Substitutions in a minibinder against a Streptomyces RidA family protein

The target is a RidA family protein from Streptomyces. Its site consists mostly of loops, with a few residues from adjoining helices, and the binder is a helical miniprotein of 93 residues. All structures and binding outcomes described here are computed, not measured.

Target sequence: MTDSVRRLASENPWEESFGYSRAVELPTGLVLVSGCTSTVGGQISAGGPYEQAVTAFGVAIDALKELGLGREHVVRTRMYLTHARDVEDVGRAHKELFGEVRPAASMLIVSGFVDPSLVVEVEVEAYRGGAG

Starting binder sequence: NKEELEKVQKELVKLMKKANKIVMKAKSGDIYAYQLQKLAFNPLKDLHDDVLYGLYGGETTEEELKFIKELADELEKKFNEEAKKYEESVKKQ

Backbone model:
Amino acid sequence: MTDSVRRLASENPWEESFGYSRAVELPTGLVLVSGCTSTVGGQISAGGPYEQAVTAFGVAIDALKELGLGREHVVRTRMYLTHARDVEDVGRAHKELFGEVRPAASMLIVSGFVDPSLVVEVEVEAYRGGAG
Amino acid sequence: NKEELEKVQKELVKLMKKANKIVMKAKSGDIYAYQLQKLAFNPLKDLHDDVLYGLYGGETTEEELKFIKELADELEKKFNEEAKKYEESVKKQ
């Protein structure tokens, strides 16, 4: 009982370098997924803001699937954009993915990301008891 | 035009990554790193994101492509100038 937090790793080398996980699940069933981008497997995904958002959320949803959860368990999303002009494209991706789930959501304009080729990064939180 | 825009995007990504390596290594408050970010990286990022938008959100004319290539060349030149100033400043330390 000393530590029942479940940790999921990915092949992203930054996890080892900076000491973090792809996702963690608390004993309560709350799941926190680290920031995801369209850079998958070290390769830059082709695409504009909409495509980057779809890919980034896909990475987060795939992490949930490894923990036995899915899109329907998502209770919180955060969308980080480098340009206000991209709000509509990213919002459309979010609605297509989560329009029925309706998680709590934030959309923020930030100055940039570690990979300068990106215009979108996302975070999700899920709750194992939350589907429904 | 799409293949040529993709080539320009890749070159801009290379330059932005070089600039980021410098900025991330510089100590806090380094004026030359600040100038490189402001005068080179930020314009490179703006052009890159416009090129990205043109690749996946719209059409680019031959005239626009020519302008994009010319601006990318100017920004590479500016990056090289600012990077050299930074490198020389580090040698004095």
């Amino acid at each position: 009982m000393t530590d029942s937090v479940r940790r999921l790793a990915s092949e992203n080398p930054w996890e080892e370098s900076f000491g973090y996980s792809r996702a963690v699940e608390l004993p309560t069933g709350l799941v926190l997924v680290s920031g995801c981008t369209s850079t998958v497997g070290g390769q830059i995904s082709a695409g504009g803001p909409y495509e980057q958002a779809v890919t980034a959320f896909g990475v987060a949803i795939d992490a949930l699937k490894e923990l036995g959860l899915g899109r329907e368990h998502v209770v919180r999303t955060r969308m980080y954009l480098t340009h206000a002009r991209d709000v509509e494209d990213v919002g459309r991706a979010h609605k297509e993915l989560f329009g029925e789930v309706r998680p709590a959501a934030s959309m923020l304009i930030v100055s940039g990301f570690v990979d300068p080729s990106l215009v979108v990064e996302v975070e999700v939180e899920a709750y194992r008891g939350g589907a429904g | 035009n799409k293949e040529e825009l993709e080539k320009v995007q890749k070159e801009l990504v290379k330059l932005m990554k070089k600039a980021n390596k410098i900025v991330m290594k510089a100590k806090s408050g380094d004026i030359y790193a600040y100038q490189l970010q402001k005068l080179a990286f930020n314009p490179l990022k703006d052009l890159h994101d416009d090129v990205l938008y043109g690749l996946y959100g719209g059409e680019t004319t031959e005239e626009e492509l020519k302008f994009i290539k010319e601006l990318a060349d100017e920004l590479e030149k500016k990056f090289n100038e600012e990077a050299k100033k930074y490198e020389e400043s580090v040698k004095k330390q």

In the starting model, binder helices 1 and 2 meet the target loop bearing P116 and S117. Helix 2 also reaches target H83 and R85 and a second target loop, A46 to G48. Each mutant is made from, and compared with, the incumbent, meaning the best design so far. Residues belong to the binder unless identified as the target's.

1. M16->W enlarges a helix 1 methionine that rests against target P116. The predicted effect on affinity is strongly detrimental. The mutant cannot be placed on the target with confidence, so its contacts are unknown. A rigid indole may not fit where the flexible methionine does. The starting design remains the incumbent.

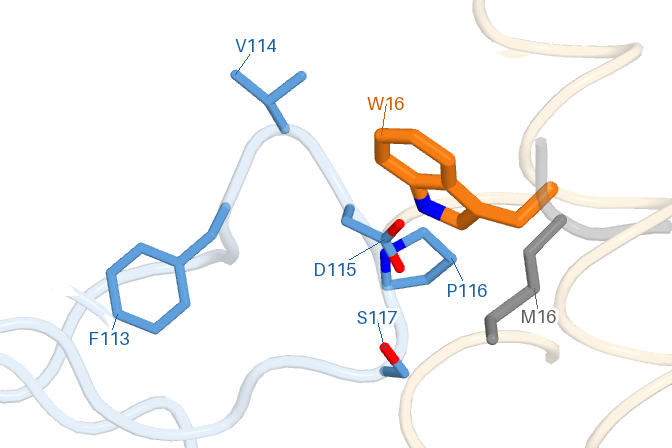
M16->W is shown beside target F113 to S117, with the old side chain in gray, the new one in orange and the target residues in blue. In every panel, a dashed line is a polar contact in that particular model; the text counts only contacts that most of the models share.

2. H48->R/Y53->F alters two helix 2 residues: H48 lies against target S117, while Y53 only grazes target D86. Predicted binding by this variant falls far behind that of the incumbent, and it is dropped. No reliable binding geometry emerges. A long, charged arginine may suit the space beside target S117 poorly, but the missing tyrosine hydroxyl could also contribute.

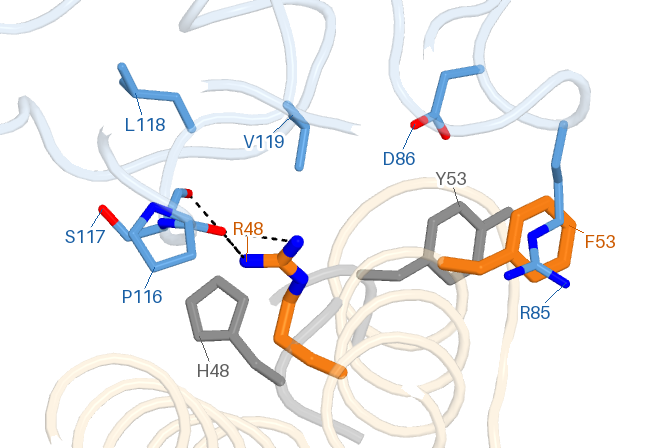
H48->R/Y53->F is shown with target R85, D86 and P116 to V119.

3. N20->W/D50->E replaces a helix 1 asparagine at the edge of contact with target V114 and P116, and lengthens a helix 2 aspartate that forms a salt bridge with target R85. The modelled complex seems about as tightly bound, and the incumbent stays. W20 meets target P116 and hydrogen-bonds to the backbone of target F113 and V114, E50 keeps the salt bridge, and M16 reaches target S117. The added contacts bring no net gain, perhaps because accommodating the larger side chains has a cost.

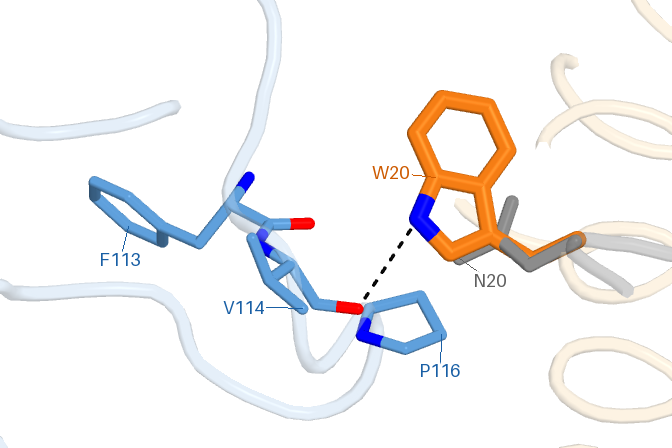
N20->W is shown with target F113, V114 and P116.

4. H48->Y exchanges the histidine lying against target S117 for a larger aromatic residue. If the binder takes on this substitution, its engagement with the target is predicted to be impaired, so H48 stays. The position of the bound mutant is uncertain. This single substitution suggests that an aromatic ring is not enough here, and that the size or polarity of histidine matters.

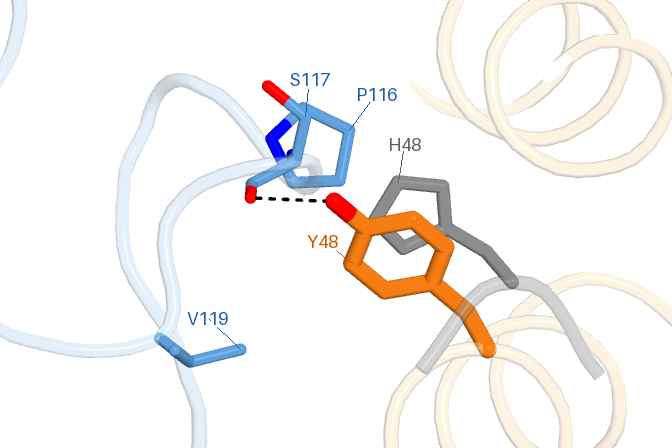
H48->Y is shown with target P116, S117 and V119.

5. H48->G/Y53->E removes the side chain that meets target S117 and puts an acid in place of the tyrosine skimming target D86. Under these substitutions, computed binding is much worse, and neither is kept. There is no dependable model of the contacts. Glycine may both leave a gap and destabilize helix 2, while E53 may be repelled by target D86.

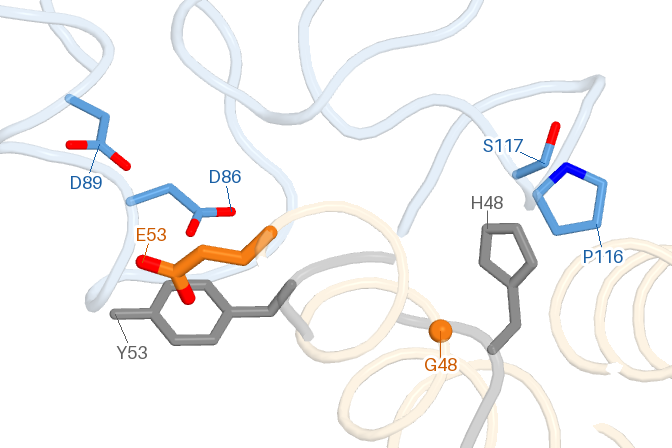
H48->G/Y53->E is shown with target D86, D89, P116 and S117.

6. M16->E/L52->R introduces charges at two nonpolar positions, M16 against target P116 and L52, on helix 2, against target G48 and V119. The pair is expected to lower affinity sharply and is discarded. The binder finds no convincing placement. Burying charged groups against nonpolar surfaces is a plausible cause, although the two effects cannot be separated.

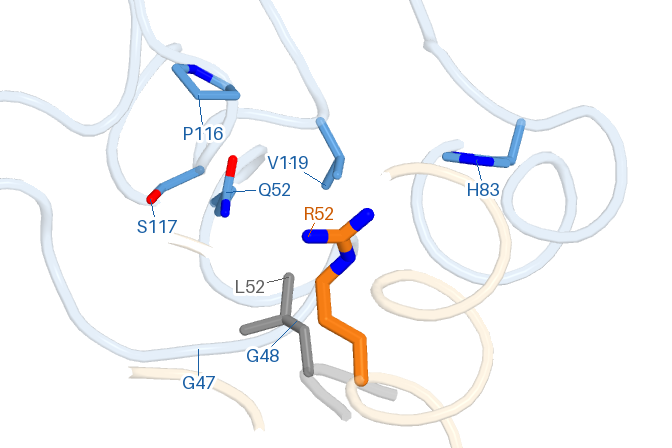
L52->R is shown with target residues including G47, G48, Q52 and V119.

7. N20->F/D49->H changes the asparagine that brushes target V114 and P116, together with a helix 2 aspartate. D49 contacts target H83 and V119, hydrogen-bonds to that histidine, and bonds through its own backbone to target R85. Essentially no effect on affinity is expected, and the incumbent stands. F20 settles against target V114 and P116, while H49 touches target H83, R85 and D86 and hydrogen-bonds to the last. K45 switches its hydrogen bonding from the backbone of target P116 and L118 to that of target S111, and D46 bonds to target H83. Gains and losses may roughly cancel.

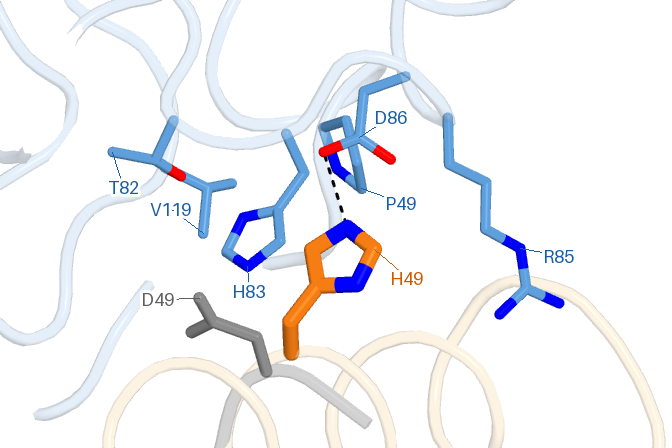
D49->H is shown with target residues including H83, R85, D86 and V119.

8. D46->E/L52->F lengthens a helix 2 aspartate in marginal contact with target H83 and enlarges the leucine against target G48 and V119. Predicted binding by this variant resembles that of the incumbent, which is retained. E46 makes no lasting contact, and F52 adds target P49 to the leucine's partners. Y53 now engages target H83, R85 and D86, but the salt bridge from D50 to target R85 and the bond from K45 to target L118 disappear, possibly offsetting those additions.

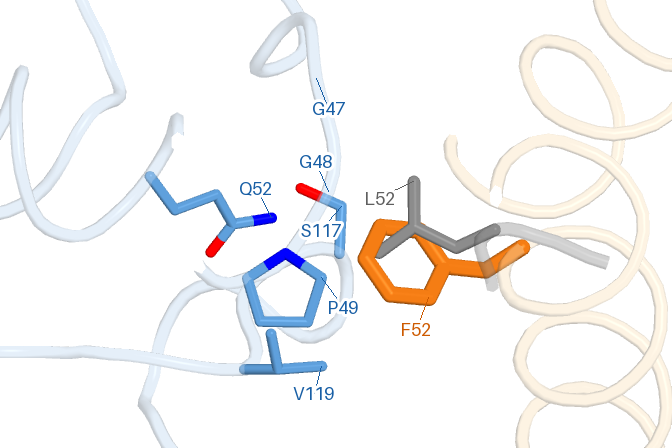
L52->F is shown with target residues including G48, P49 and V119.

9. H48->L/Y56->S replaces the histidine beside target S117 and the helix 2 tyrosine that covers target A46, G47 and G48. With these substitutions, the modelled complex seems far more loosely bound, and the mutant is set aside. Its contacts cannot be assigned reliably. Serine is probably too small to cover the glycine-rich loop, and leucine lacks the polar ring of histidine; either could account for the loss.

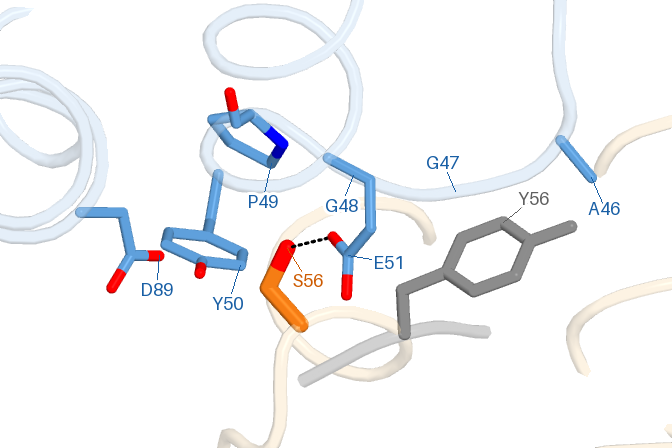
Y56->S is shown with target A46 to E51 and D89.

10. N20->Q/F79->Y extends by one methylene the asparagine that just reaches target V114 and P116, and adds a hydroxyl to a helix 3 residue with no persistent target contact. If the binder takes on both, its engagement is predicted to be enhanced, and this mutant becomes the incumbent. Q20 hydrogen-bonds to the backbone of target V114 and lies against target P116, whereas Y79 stays out of contact. The longer reach of the amide is the likelier explanation, but an effect of Y79 on the fold is not excluded.

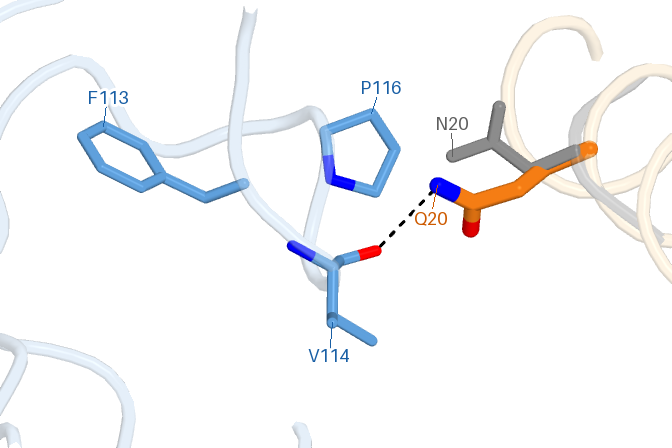
N20->Q is shown with target F113, V114 and P116.

11. D50->E/Y56->L alters the aspartate paired with target R85 and the tyrosine that, in this incumbent, lies over target G47 and G48. Under these substitutions, predicted binding is much worse, and both are rejected. E50 keeps the salt bridge and L56 touches the same glycines, so the contacts do not explain the result. Since E50 is tolerated in mutant 3, suspicion falls on leucine, which may cover exposed backbone less well than a flat ring.

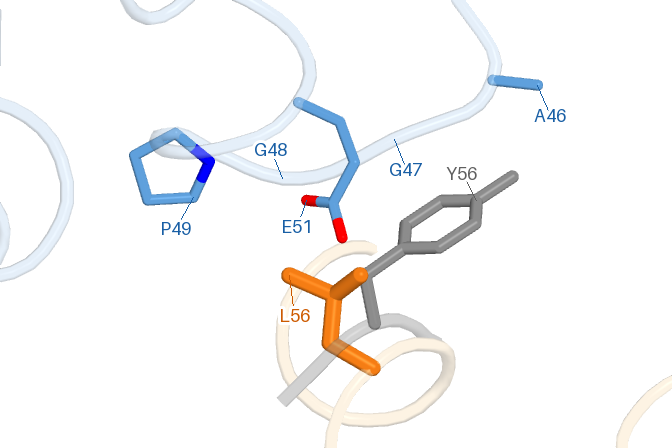
Y56->L is shown with target A46 to P49 and E51.

12. F41->L/D46->T shrinks a helix 2 phenylalanine resting on target P116 and removes the charge from the residue grazing target H83. The pair is expected to raise affinity and is carried forward into a new incumbent. L41 and T46 touch those partners only lightly. Helix 1, however, gains contacts: M16 with target S117, M24 with target V114, and a hydrogen bond from Q20 to the backbone of target F113. Hydrogen bonds from K45 to target P116 and L118, and from D49 to target H83, are lost. A smaller residue 41 may let helix 1 sit closer to the loop.

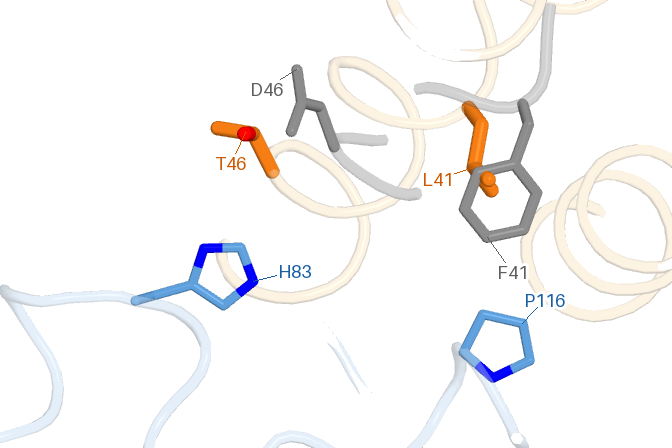
F41->L/D46->T is shown with target H83 and P116.

13. Q20->P/T46->Y replaces the glutamine that touches target P116 and bonds to the backbone of target F113 and V114, along with the threonine near target H83. The predicted effect on affinity is severely detrimental, leaving the incumbent unchanged. No trustworthy arrangement of the complex results. Proline lacks the side-chain amide and probably distorts helix 1, and the bulk of Y46 may add to the damage.

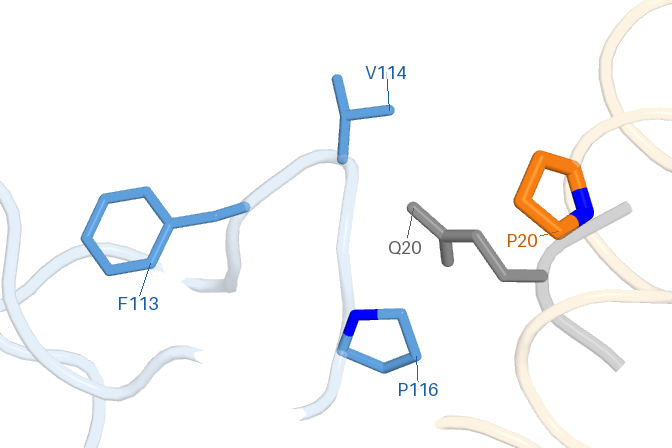
Q20->P is shown with target F113, V114 and P116.

14. K45->H/G54->I changes two helix 2 residues. K45 hydrogen-bonds to the backbone of target S111 and, through its own backbone, to target H83; G54 has no regular partner on the target. Computed binding by this variant trails that of the incumbent by a wide margin, and it is not adopted. H45 contacts target T82 and P116 and bonds to the proline's backbone, but K17 leaves target P116 and Q20 loses its bond to target F113. Histidine may displace helix 1 from the loop, or isoleucine may disturb the binder's own packing.

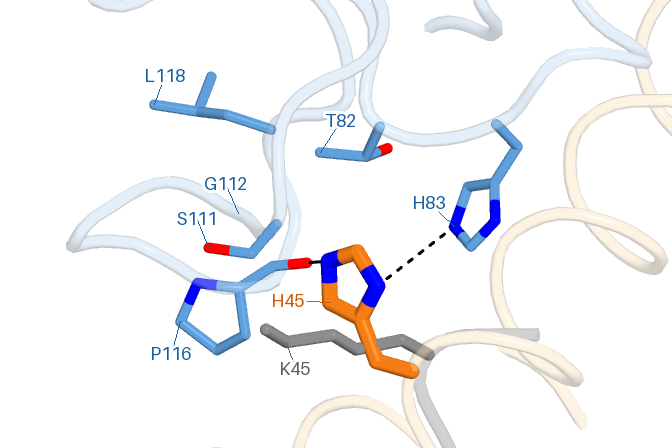
K45->H is shown with target T82, H83, S111, G112, P116 and L118.

15. Q20->M puts a nonpolar side chain of similar length in place of the glutamine bonded to the backbone of target F113 and V114. The modelled complex seems more loosely bound, so Q20 stays. M20 still meets target P116 but forms neither hydrogen bond. K45 also changes partners, and D49 loses a salt bridge to target R85. The amide's bonds probably matter, although mutant 3 suggests that similar bonds from a bulky residue need not bring a gain.

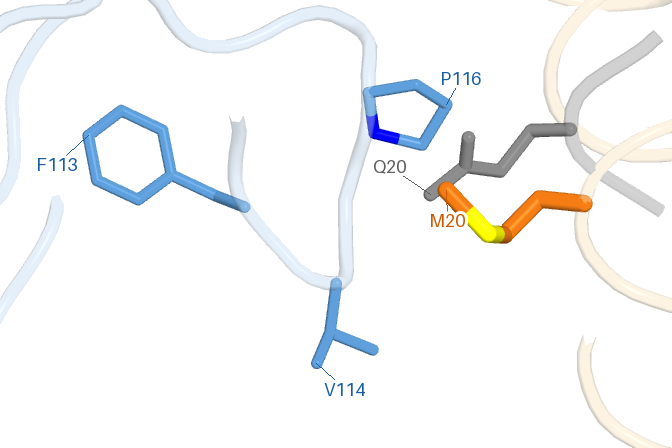
Q20->M is shown with target F113, V114 and P116.

16. T46->D returns the starting aspartate to a position where threonine only brushes target H83. With this substitution, engagement with the target is predicted to be enhanced, and the mutant becomes the incumbent. D46 hydrogen-bonds to target H83 and, through its backbone, to target R85, while K45 gives up its backbone bond to target H83. A short carboxylate plausibly suits this histidine and arginine patch. The design now differs from mutant 10 only by F41->L, which points to leucine as the source of the gain in mutant 12.

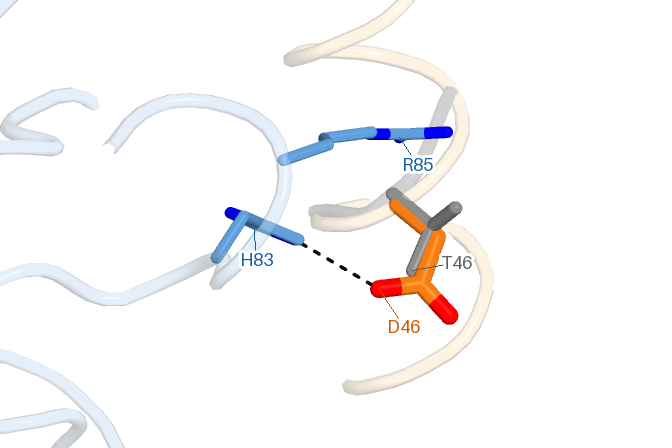
T46->D is shown with target H83 and R85.

17. K17->W/D46->G replaces a helix 1 lysine lying against target P116 and the aspartate bonded to target H83 and R85. Under these substitutions, predicted binding is essentially unaffected, and the incumbent is kept. W17 spans target D115 and P116, while G46 scarcely reaches the aspartate's former partners. V13 gains contact with target I44, and M24 parts from target V114. The broader tryptophan surface may compensate for the lost hydrogen bonds.

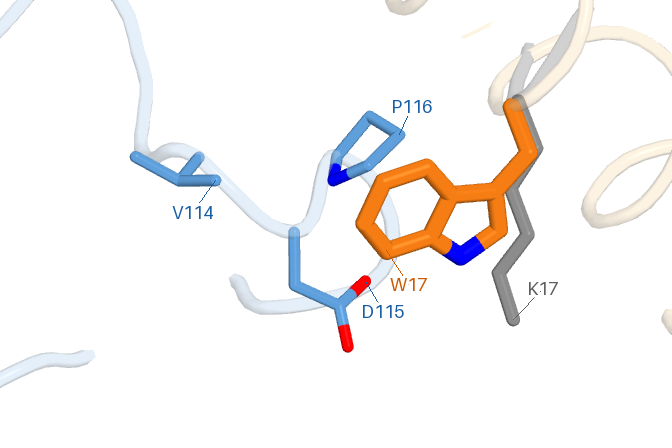
K17->W is shown with target V114, D115 and P116.

18. D49->H/E82->Y removes two acids. D49 now contacts target H83 and forms a salt bridge with target R85, though it sits near the like charge of target D86; E82, on helix 3, has no stable target contact. The pair is expected to lower affinity and is not retained. H49 touches all three target residues and hydrogen-bonds to target D86, but cannot replace the salt bridge. Links from K45 to target S111, D46 to target R85 and L52 to target G48 also vanish. H49 may cost more here than in mutant 7, where D49 has no salt bridge to lose, although Y82 could contribute.

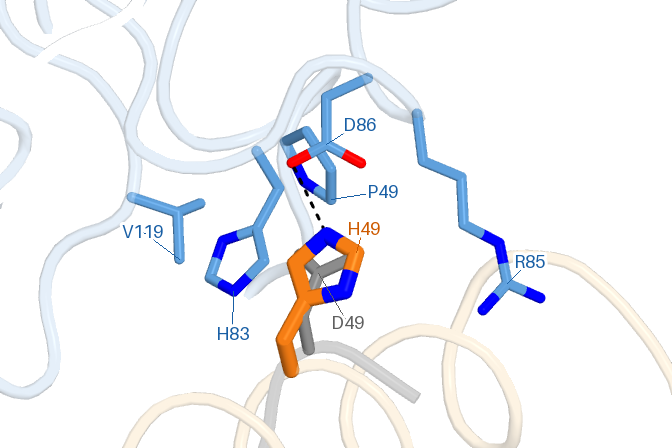
D49->H is shown with target P49, H83, R85, D86 and V119.

19. L52->F, this time alone, enlarges the leucine against target G48 and V119. Predicted binding by this variant lags far behind that of the incumbent, so L52 stays. F52 again adds target P49, and K17 gains a salt bridge to target D115. However, Q20 and K45 lose their bonds to target F113 and S111, respectively, and M24 leaves target V114. The ring may shift the binder away from these contacts. The starting design lacks them, which could explain why F52 is tolerated alongside E46 in mutant 8.

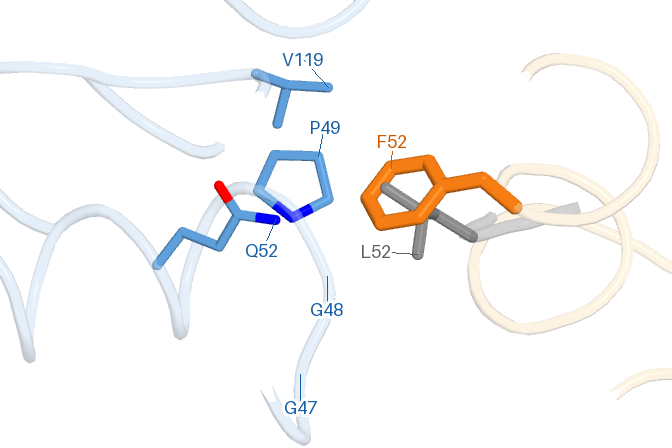
L52->F is shown with target G47, G48, P49, Q52 and V119.

The best design overall is mutant 16, which differs from the start by N20->Q/F41->L/F79->Y. Its predicted binding is far better than that of the starting design, and its interface is modelled with moderate confidence.

Final binder sequence: NKEELEKVQKELVKLMKKAQKIVMKAKSGDIYAYQLQKLALNPLKDLHDDVLYGLYGGETTEEELKFIKELADELEKKYNEEAKKYEESVKKQ

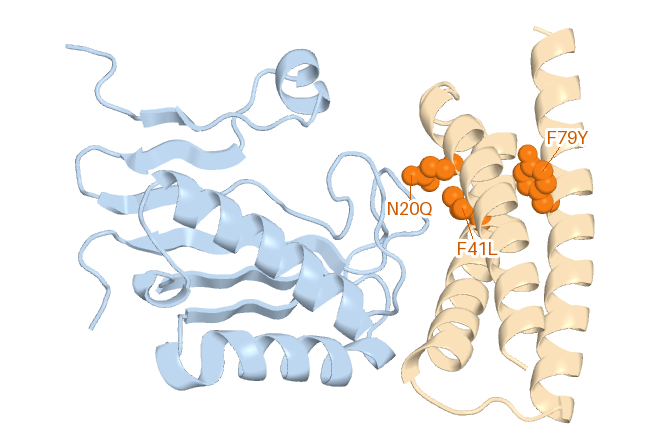
The whole final complex is shown with the target in pale blue, the binder in pale orange and the side chains that differ from the start as orange spheres.

Along the target loop from F113 to S117, the predictions favor close packing combined with hydrogen bonds to exposed backbone. Binder V13, M16, K17 and M24 supply the packing, and a glutamine at position 20 supplies the bonds, which methionine cannot. Leucine is preferred to phenylalanine at position 41, even though it touches the target less. Histidine is favored at position 48, against target S117: every mutant that replaces it fares worse, although only tyrosine is tested alone.

Around target H83 and R85, the predictions favor acidic side chains at binder positions 46, 49 and 50, with some tolerance for alternatives in paired substitutions, and a lysine at 45 that reaches the target backbone. Over the glycine-rich target loop, they favor a medium-sized aliphatic residue at 52 and, less certainly, a flat tyrosine ring at 56. They argue against extra bulk at 16, 48 and 52 and, on evidence from pairs only, against charge at 16 or 52 and proline at 20. Added contacts are not enough in themselves, and the favored side chains appear to be those that let both helices stay seated on the target at once.